Designing a nanobody against tetratricopeptide repeat protein 19

How does a binder grip a helical surface where oily side chains lie beside charged ones? Covering nonpolar groups is generally favorable, but taking water away from a charge has a cost unless a partner replaces it. That is the problem at this site on mitochondrial tetratricopeptide repeat protein 19 from Eupercaria.

The target sequence, possibly one domain of the protein: MSDLATVLDLRGLHAEALALVRRAVDLSRSAGHPDQHVLLGNMAGILLHTGRLEDSVRFYLEALGLARQAGDQEAVDQIHLGLQEVKKRDQERKEKEEAAQK

The starting nanobody: DVQLVESGGGLVQAGGSLRVSCAASGRPSSLYRMGWFRQAPGKEREFVAAIILSAGITYYADSVKGRFTISRDSAKNTVYLQMNSLKPEDTAVYYCAASRFLFLHGIPDPRTYYYWGQGTQVTVSS

Co-folded model of the target and the binder:
Amino acid sequence: MSDLATVLDLRGLHAEALALVRRAVDLSRSAGHPDQHVLLGNMAGILLHTGRLEDSVRFYLEALGLARQAGDQEAVDQIHLGLQEVKKRDQERKEKEEAAQK
Amino acid sequence: DVQLVESGGGLVQAGGSLRVSCAASGRPSSLYRMGWFRQAPGKEREFVAAIILSAGITYYADSVKGRFTISRDSAKNTVYLQMNSLKPEDTAVYYCAASRFLFLHGIPDPRTYYYWGQGTQVTVSS
Repeated sequence: MSDLATVLDLRGLHAEALALVRRAVDLSRSAGHPDQHVLLGNMAGILLHTGRLEDSVRFYLEALGLARQAGDQEAVDQIHLGLQEVKKRDQERKEKEEAAQK
Repeated sequence: DVQLVESGGGLVQAGGSLRVSCAASGRPSSLYRMGWFRQAPGKEREFVAAIILSAGITYYADSVKGRFTISRDSAKNTVYLQMNSLKPEDTAVYYCAASRFLFLHGIPDPRTYYYWGQGTQVTVSS
């Protein structure tokens, strides 16, 4: 499920990729999938790639909570890097908007 | 946990070719991407190439485009770097790297790769 979403995103099928990731997350929650936080983190990365920064933060924060509950420090560290990239992109967007107003 | 083992390094003449391999073991099905970095003496570790394991989509540093090809086996547990038209400046230790996370904006960034091999030496003589 997550692999297909990744393939679709990389080939420019972003809306379908997001829908498939959402379905995979729903199935993981109902089935108790052991890597739910990884799936959510990858969905946040797709949202970051498409410029949907606010949605990306939401999914990264949910993934972070689950990664901490699972004791998965690798995932915690990688999710923090994702959040740092969102903040960088958000700051660049704000600076570009300020420059354009001049 | 995931272990990465490189092989295939060696000495080759300028203009020659070499193929290096990286085998993933432990939990290789959890990986989403693998790649190659290299480090020459006195220099920082440099991105070379990466592949998205599920999609087969590849990324290359500008310095190697057209000369190097990254590929994967059908089981997606092993990646290869075919290096053609080698130059003395390609001399480095080549490191395999892998991640469970897809950071499309972080593919060249070594911080986004959690698993690392010990490296294999590639030496290109003039």

All structures and binding effects here come from calculation, not experiment. Residues are numbered sequentially along each chain, without an antibody numbering scheme. Every mutation is in the binder, whose variable loops are CDR1, CDR2 and CDR3. Each step is compared with the reference, the best design so far, which is initially the starting nanobody. Mutations carry forward only when they produce a new reference.

Step 1. What does L104Y do in CDR3?

Result: Predicted binding is unchanged. Leucine rests against target L10 and H49. Tyrosine keeps H49 but trades L10 for target L13 and I46 as the binder shifts, so the larger ring is accommodated without evident benefit.

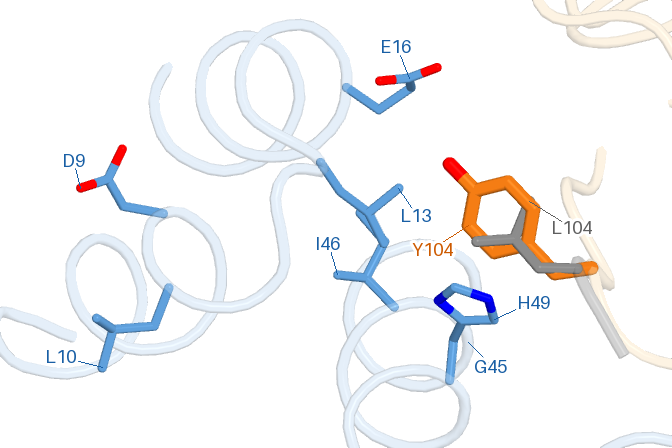
L104Y with target L10, L13, I46 and H49, showing the old side chain in gray, the new one in orange and target residues in blue. Here and below, any dashes link polar atoms that lie close in one sampled model; a bond that most other predictions lack is treated as absent in the text.

Step 2. What follows from R100Y/F101W in CDR3?

Result: The pair is expected to reduce affinity greatly. Arginine touches target V38 and forms salt bridges with D72 and E74, whereas tyrosine only grazes target N42. Tryptophan keeps phenylalanine's partners, and binder H105 loses its hydrogen bond to target R89. Lost charge pairing is a plausible cause, though neither mutation is tested alone.

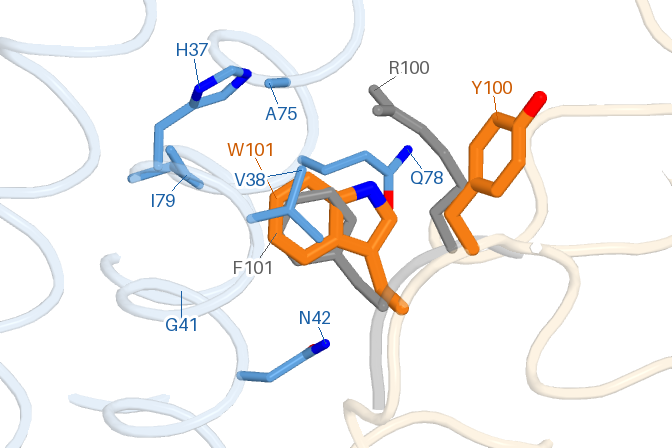
R100Y/F101W with target V38, G41, N42, A75, Q78 and I79.

Step 3. Does L104I in CDR3 make a difference?

Result: Predicted binding stays about the same. Isoleucine meets target L10 and H49 just as leucine does, suggesting that this nonpolar contact is insensitive to where the side chain branches.

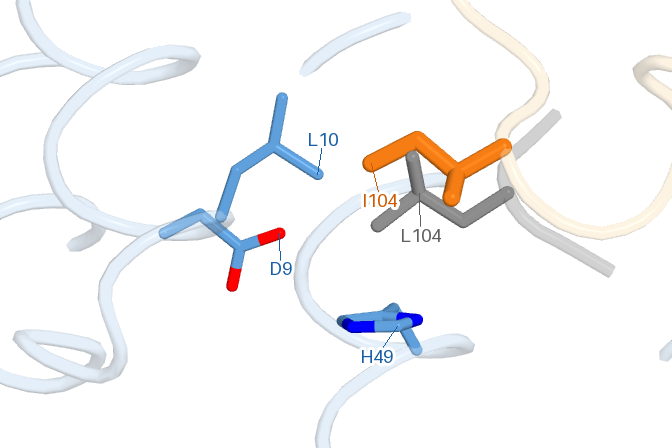
L104I with target D9, L10 and H49.

Step 4. How does S99R in CDR3 fare?

Result: This design is expected to be a weaker binder. Serine skims target Q78, and arginine only skims Q78 and L81. Despite some new contacts elsewhere, binder F103 leaves target Q78, and binder R111 loses its backbone hydrogen bond to Q78 and its contact with L81. The long side chain may disturb its neighbors.

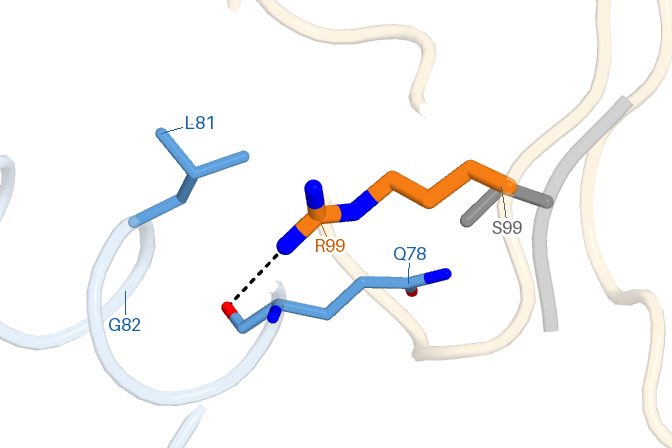
S99R with target Q78, L81 and G82.

Step 5. What comes of I57V in CDR2?

Result: Predicted binding is unchanged. Valine is a carbon smaller than isoleucine but still reaches target L10, so that carbon seems dispensable.

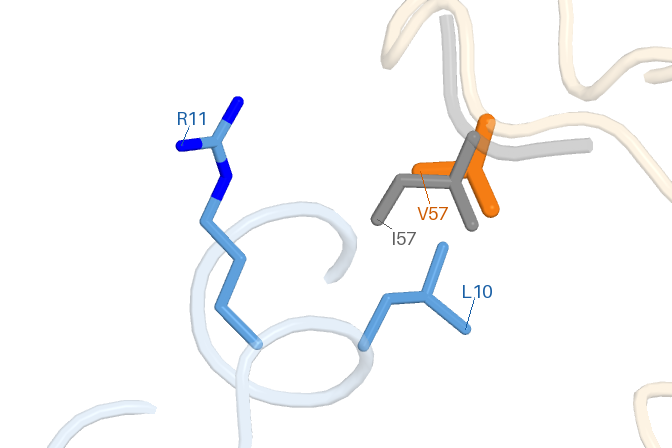
I57V with target L10 and R11.

Step 6. What does H105R do in CDR3?

Result: No real change in affinity is expected. Histidine lies against target H49, E85 and R89 and hydrogen bonds to R89. Arginine forms a salt bridge with E85 but brings its positive charge close to R89, so attraction and repulsion may cancel.

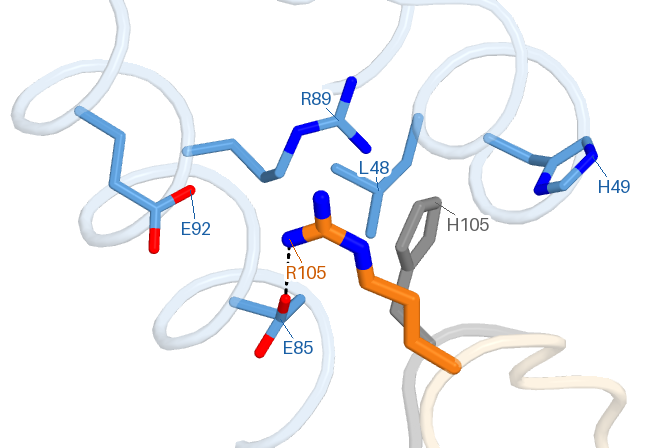
H105R with target H49, E85 and R89.

Step 7. How does the site respond to F101Y in CDR3?

Result: Predicted binding is reduced. Phenylalanine nestles among target V38, G41, A75, Q78 and I79, while tyrosine loses G41 and I79. Hydrogen bonds from binder H105 and R111 also disappear. The added hydroxyl probably suits this largely nonpolar pocket poorly.

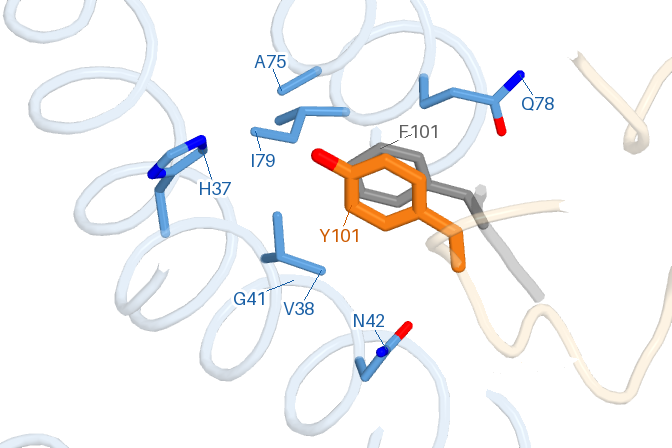
F101Y with target V38, G41, A75, Q78 and I79.

Step 8. What is the effect of Y114R in CDR3?

Result: Expected affinity is about the same. Arginine keeps tyrosine's contact with target E74 and adds a salt bridge to target D77, while binder H105 loses its hydrogen bond to target R89. The new bridge may only repay the cost of shedding water.

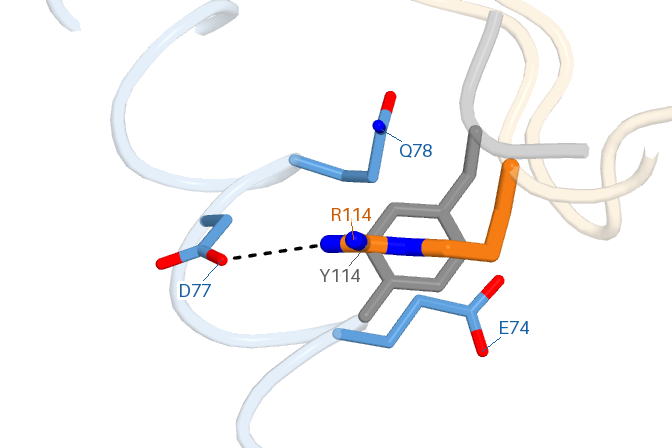
Y114R with target E74, D77 and Q78.

Step 9. Does T112M in CDR3 matter?

Result: Predicted binding is unchanged. Threonine only brushes target Q78 and L81, while the longer, oilier methionine settles against L81. Binder F103 loses contact with target G82, which may offset any gain.

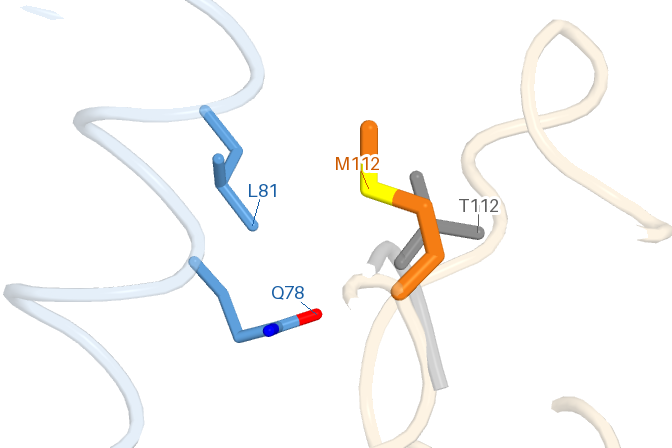
T112M with target Q78 and L81.

Step 10. What follows from S54I/R100Y, in CDR2 and CDR3?

Result: The pair is expected to reduce affinity. Binder position 54 moves from target D3 to R23. Tyrosine at 100 keeps target V38 and makes backbone-mediated hydrogen bonds with N42 and A75, but the salt bridges to D72 and E74 vanish. As in step 2, the missing charge is a suspect, though its effect is not isolated.

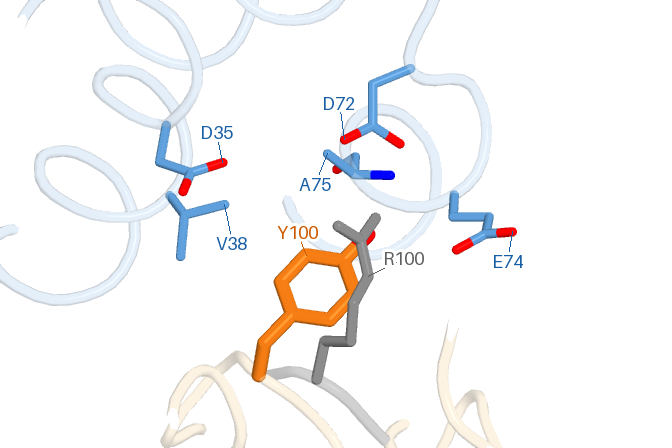
R100Y with target V38, D72, E74 and A75.

Step 11. How does Y32L/R111L, in CDR1 and CDR3, fare?

Result: Predicted binding holds about level. Tyrosine hydrogen bonds to target S2 and touches N42, while arginine contacts target L81 and makes a backbone hydrogen bond with Q78. The leucines scarcely reach the target. The contacts do not explain why these losses cost so little.

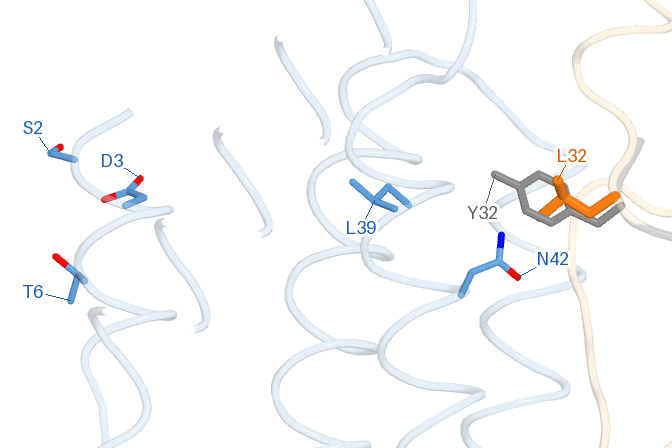
Y32L with target S2, D3, T6 and N42.

Step 12. What comes of Y32K/Y114T, in CDR1 and CDR3?

Result: Predicted binding is improved, and this design becomes the reference. Lysine at 32 gives up the hydrogen bond to target S2 and only grazes N42. Threonine at 114 touches target Q78 in place of E74, and binder Y115 also leaves E74. These contacts offer no clear reason for the gain, and neither mutation can be credited alone.

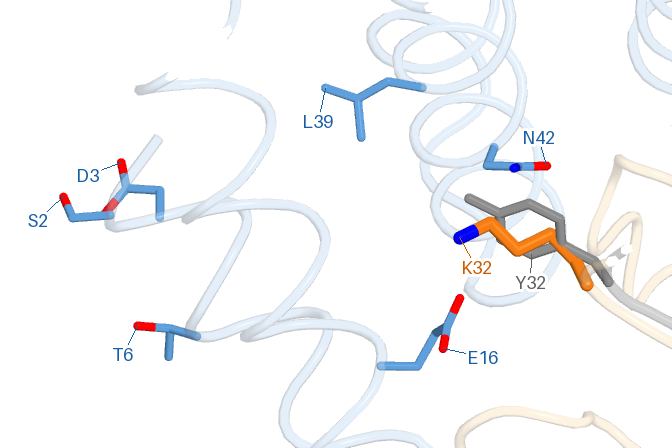
Y32K with target S2, D3, T6 and N42.

Step 13. What does S54L/I57L do in CDR2?

Result: Affinity is expected to stay about the same. In the new reference, neither position keeps a lasting hold on the target. Binder L54 now touches target D3, and binder L57 touches target L10. These may be marginal contacts, and leucine offers an aspartate no polar partner.

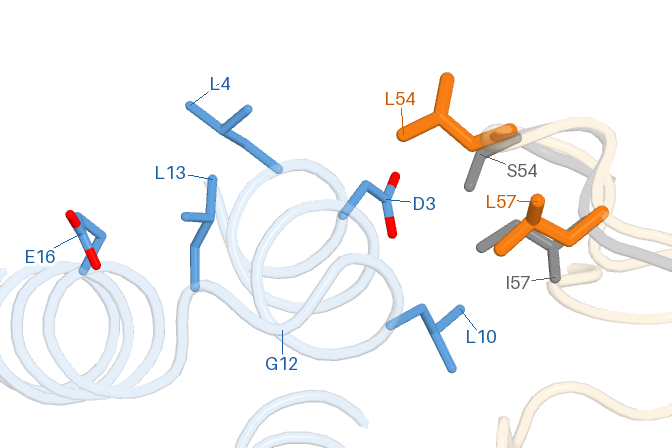
S54L/I57L with target D3, L4, L10 and L13.

Step 14. What is the effect of H105A in CDR3?

Result: The mutation is expected to enhance affinity and joins Y32K/Y114T in the reference. Histidine at this stage lies against target L48 and E85, and alanine keeps only E85. Binder F103 exchanges target Y60 and Q78 for L48, L81 and G82. The smaller neighbor may let that ring settle onto a more nonpolar patch.

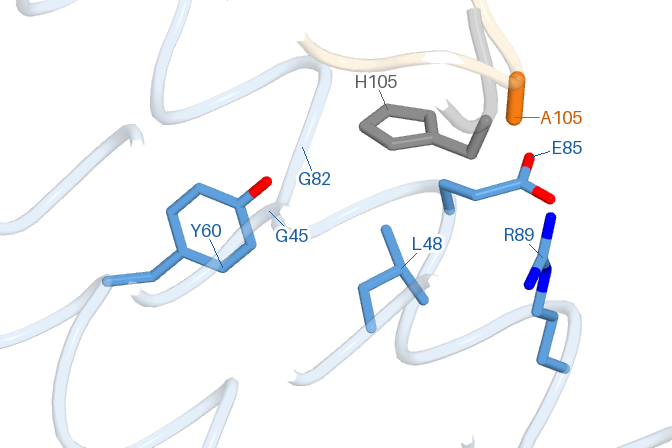
H105A with target L48, Y60, G82 and E85.

Step 15. How does the site respond to R100K in CDR3?

Result: Predicted binding is reduced. Lysine keeps the backbone hydrogen bond to target N42 but loses arginine's contact with V38 and its salt bridges to D72 and E74. Binder F101 also loses target G41. Positive charge alone seems insufficient, perhaps because arginine's reach and broad, forked tip are needed.

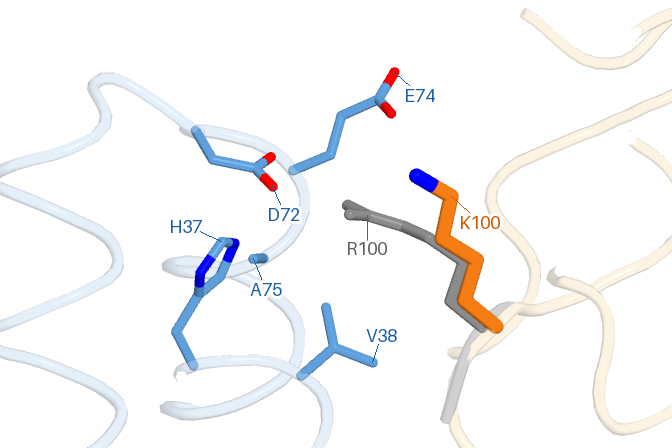
R100K with target V38, D72 and E74.

Step 16. What does F103P do in CDR3?

Result: This design is expected to be a much weaker binder. Phenylalanine covers target L48, L81, G82 and E85, whereas proline makes no persistent contact. Binder R100 also loses its backbone hydrogen bond to target N42. Besides removing the aromatic surface, proline may distort the loop.

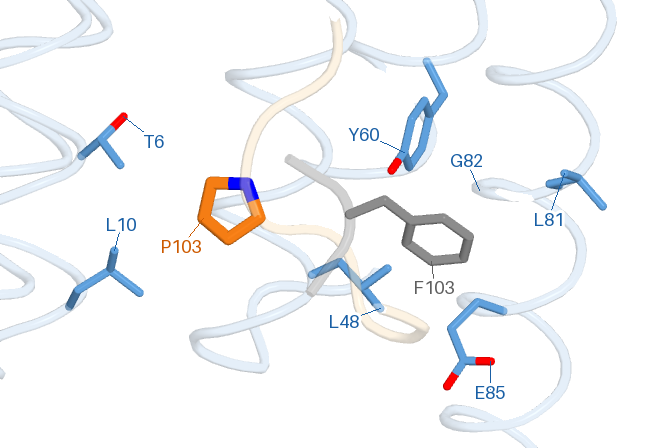
F103P with target L48, L81, G82 and E85.

Step 17. What comes of L102V in CDR3?

Result: This design is expected to be a stronger binder and becomes the reference. Valine retains leucine's contact with target T6 and its backbone hydrogen bond to N42. Binder A55 gains contact with target L10 and a backbone hydrogen bond to target R11, while binder T114 leaves target Q78. The shorter side chain may let CDR2 sit closer.

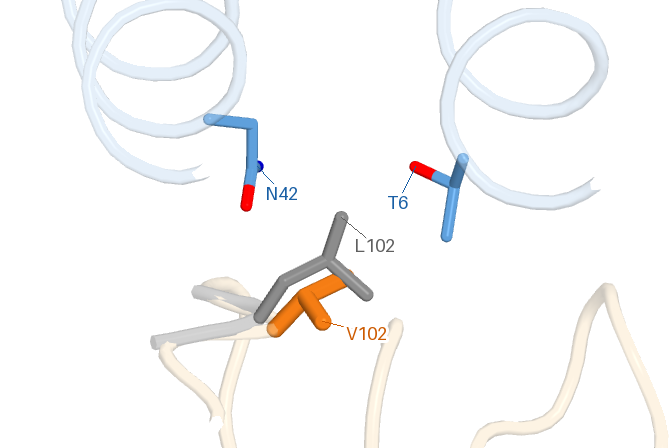
L102V with target T6 and N42.

The best design overall carries Y32K/L102V/H105A/Y114T. Its predicted binding is greatly improved over the start, and its interface is modelled with confidence.

Its sequence: DVQLVESGGGLVQAGGSLRVSCAASGRPSSLKRMGWFRQAPGKEREFVAAIILSAGITYYADSVKGRFTISRDSAKNTVYLQMNSLKPEDTAVYYCAASRFVFLAGIPDPRTYTYWGQGTQVTVSS

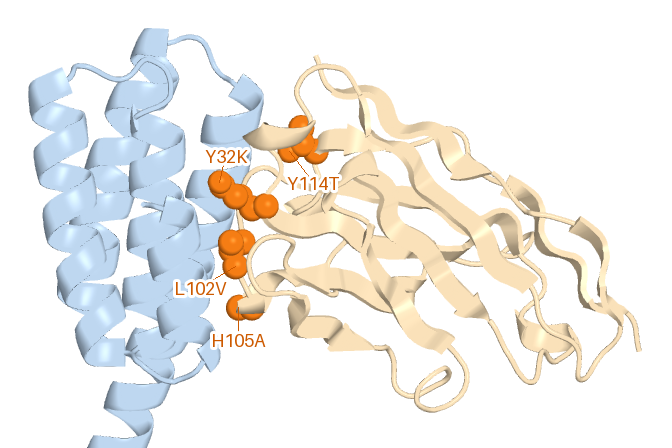
The whole final complex, with the target in pale blue, the binder in pale orange and side chains that differ from the start as orange spheres.

What does this target want from a binder? The predictions favor an interface centered on CDR3. Arginine at 100 reaches the acidic patch at target D72, phenylalanine at 101 fills the pocket around target V38 and I79, and phenylalanine at 103 covers target L81, G82 and E85. Beside these, they favor compact side chains: valine at 102 and alanine at 105. Binder positions 100 and 102 also make backbone hydrogen bonds with target N42.

Around that core, binder I52, A55, I57 and L104 gather on target L10, with valine tolerated at 57 and isoleucine or tyrosine at 104. In the final model, binder R27 and K32 pair with target D35 and D3, respectively, and binder T114 touches target E74, although K32 and T114 are supported only as a pair.

The predictions argue against lysine at 100, tyrosine at 101, arginine at 99 and especially proline at 103, and they disfavor both combinations containing R100Y. Added contacts at 112 and 114 bring no predicted gain by themselves. The favored pattern keeps the central arginine and aromatic rings and gives them smaller neighbors.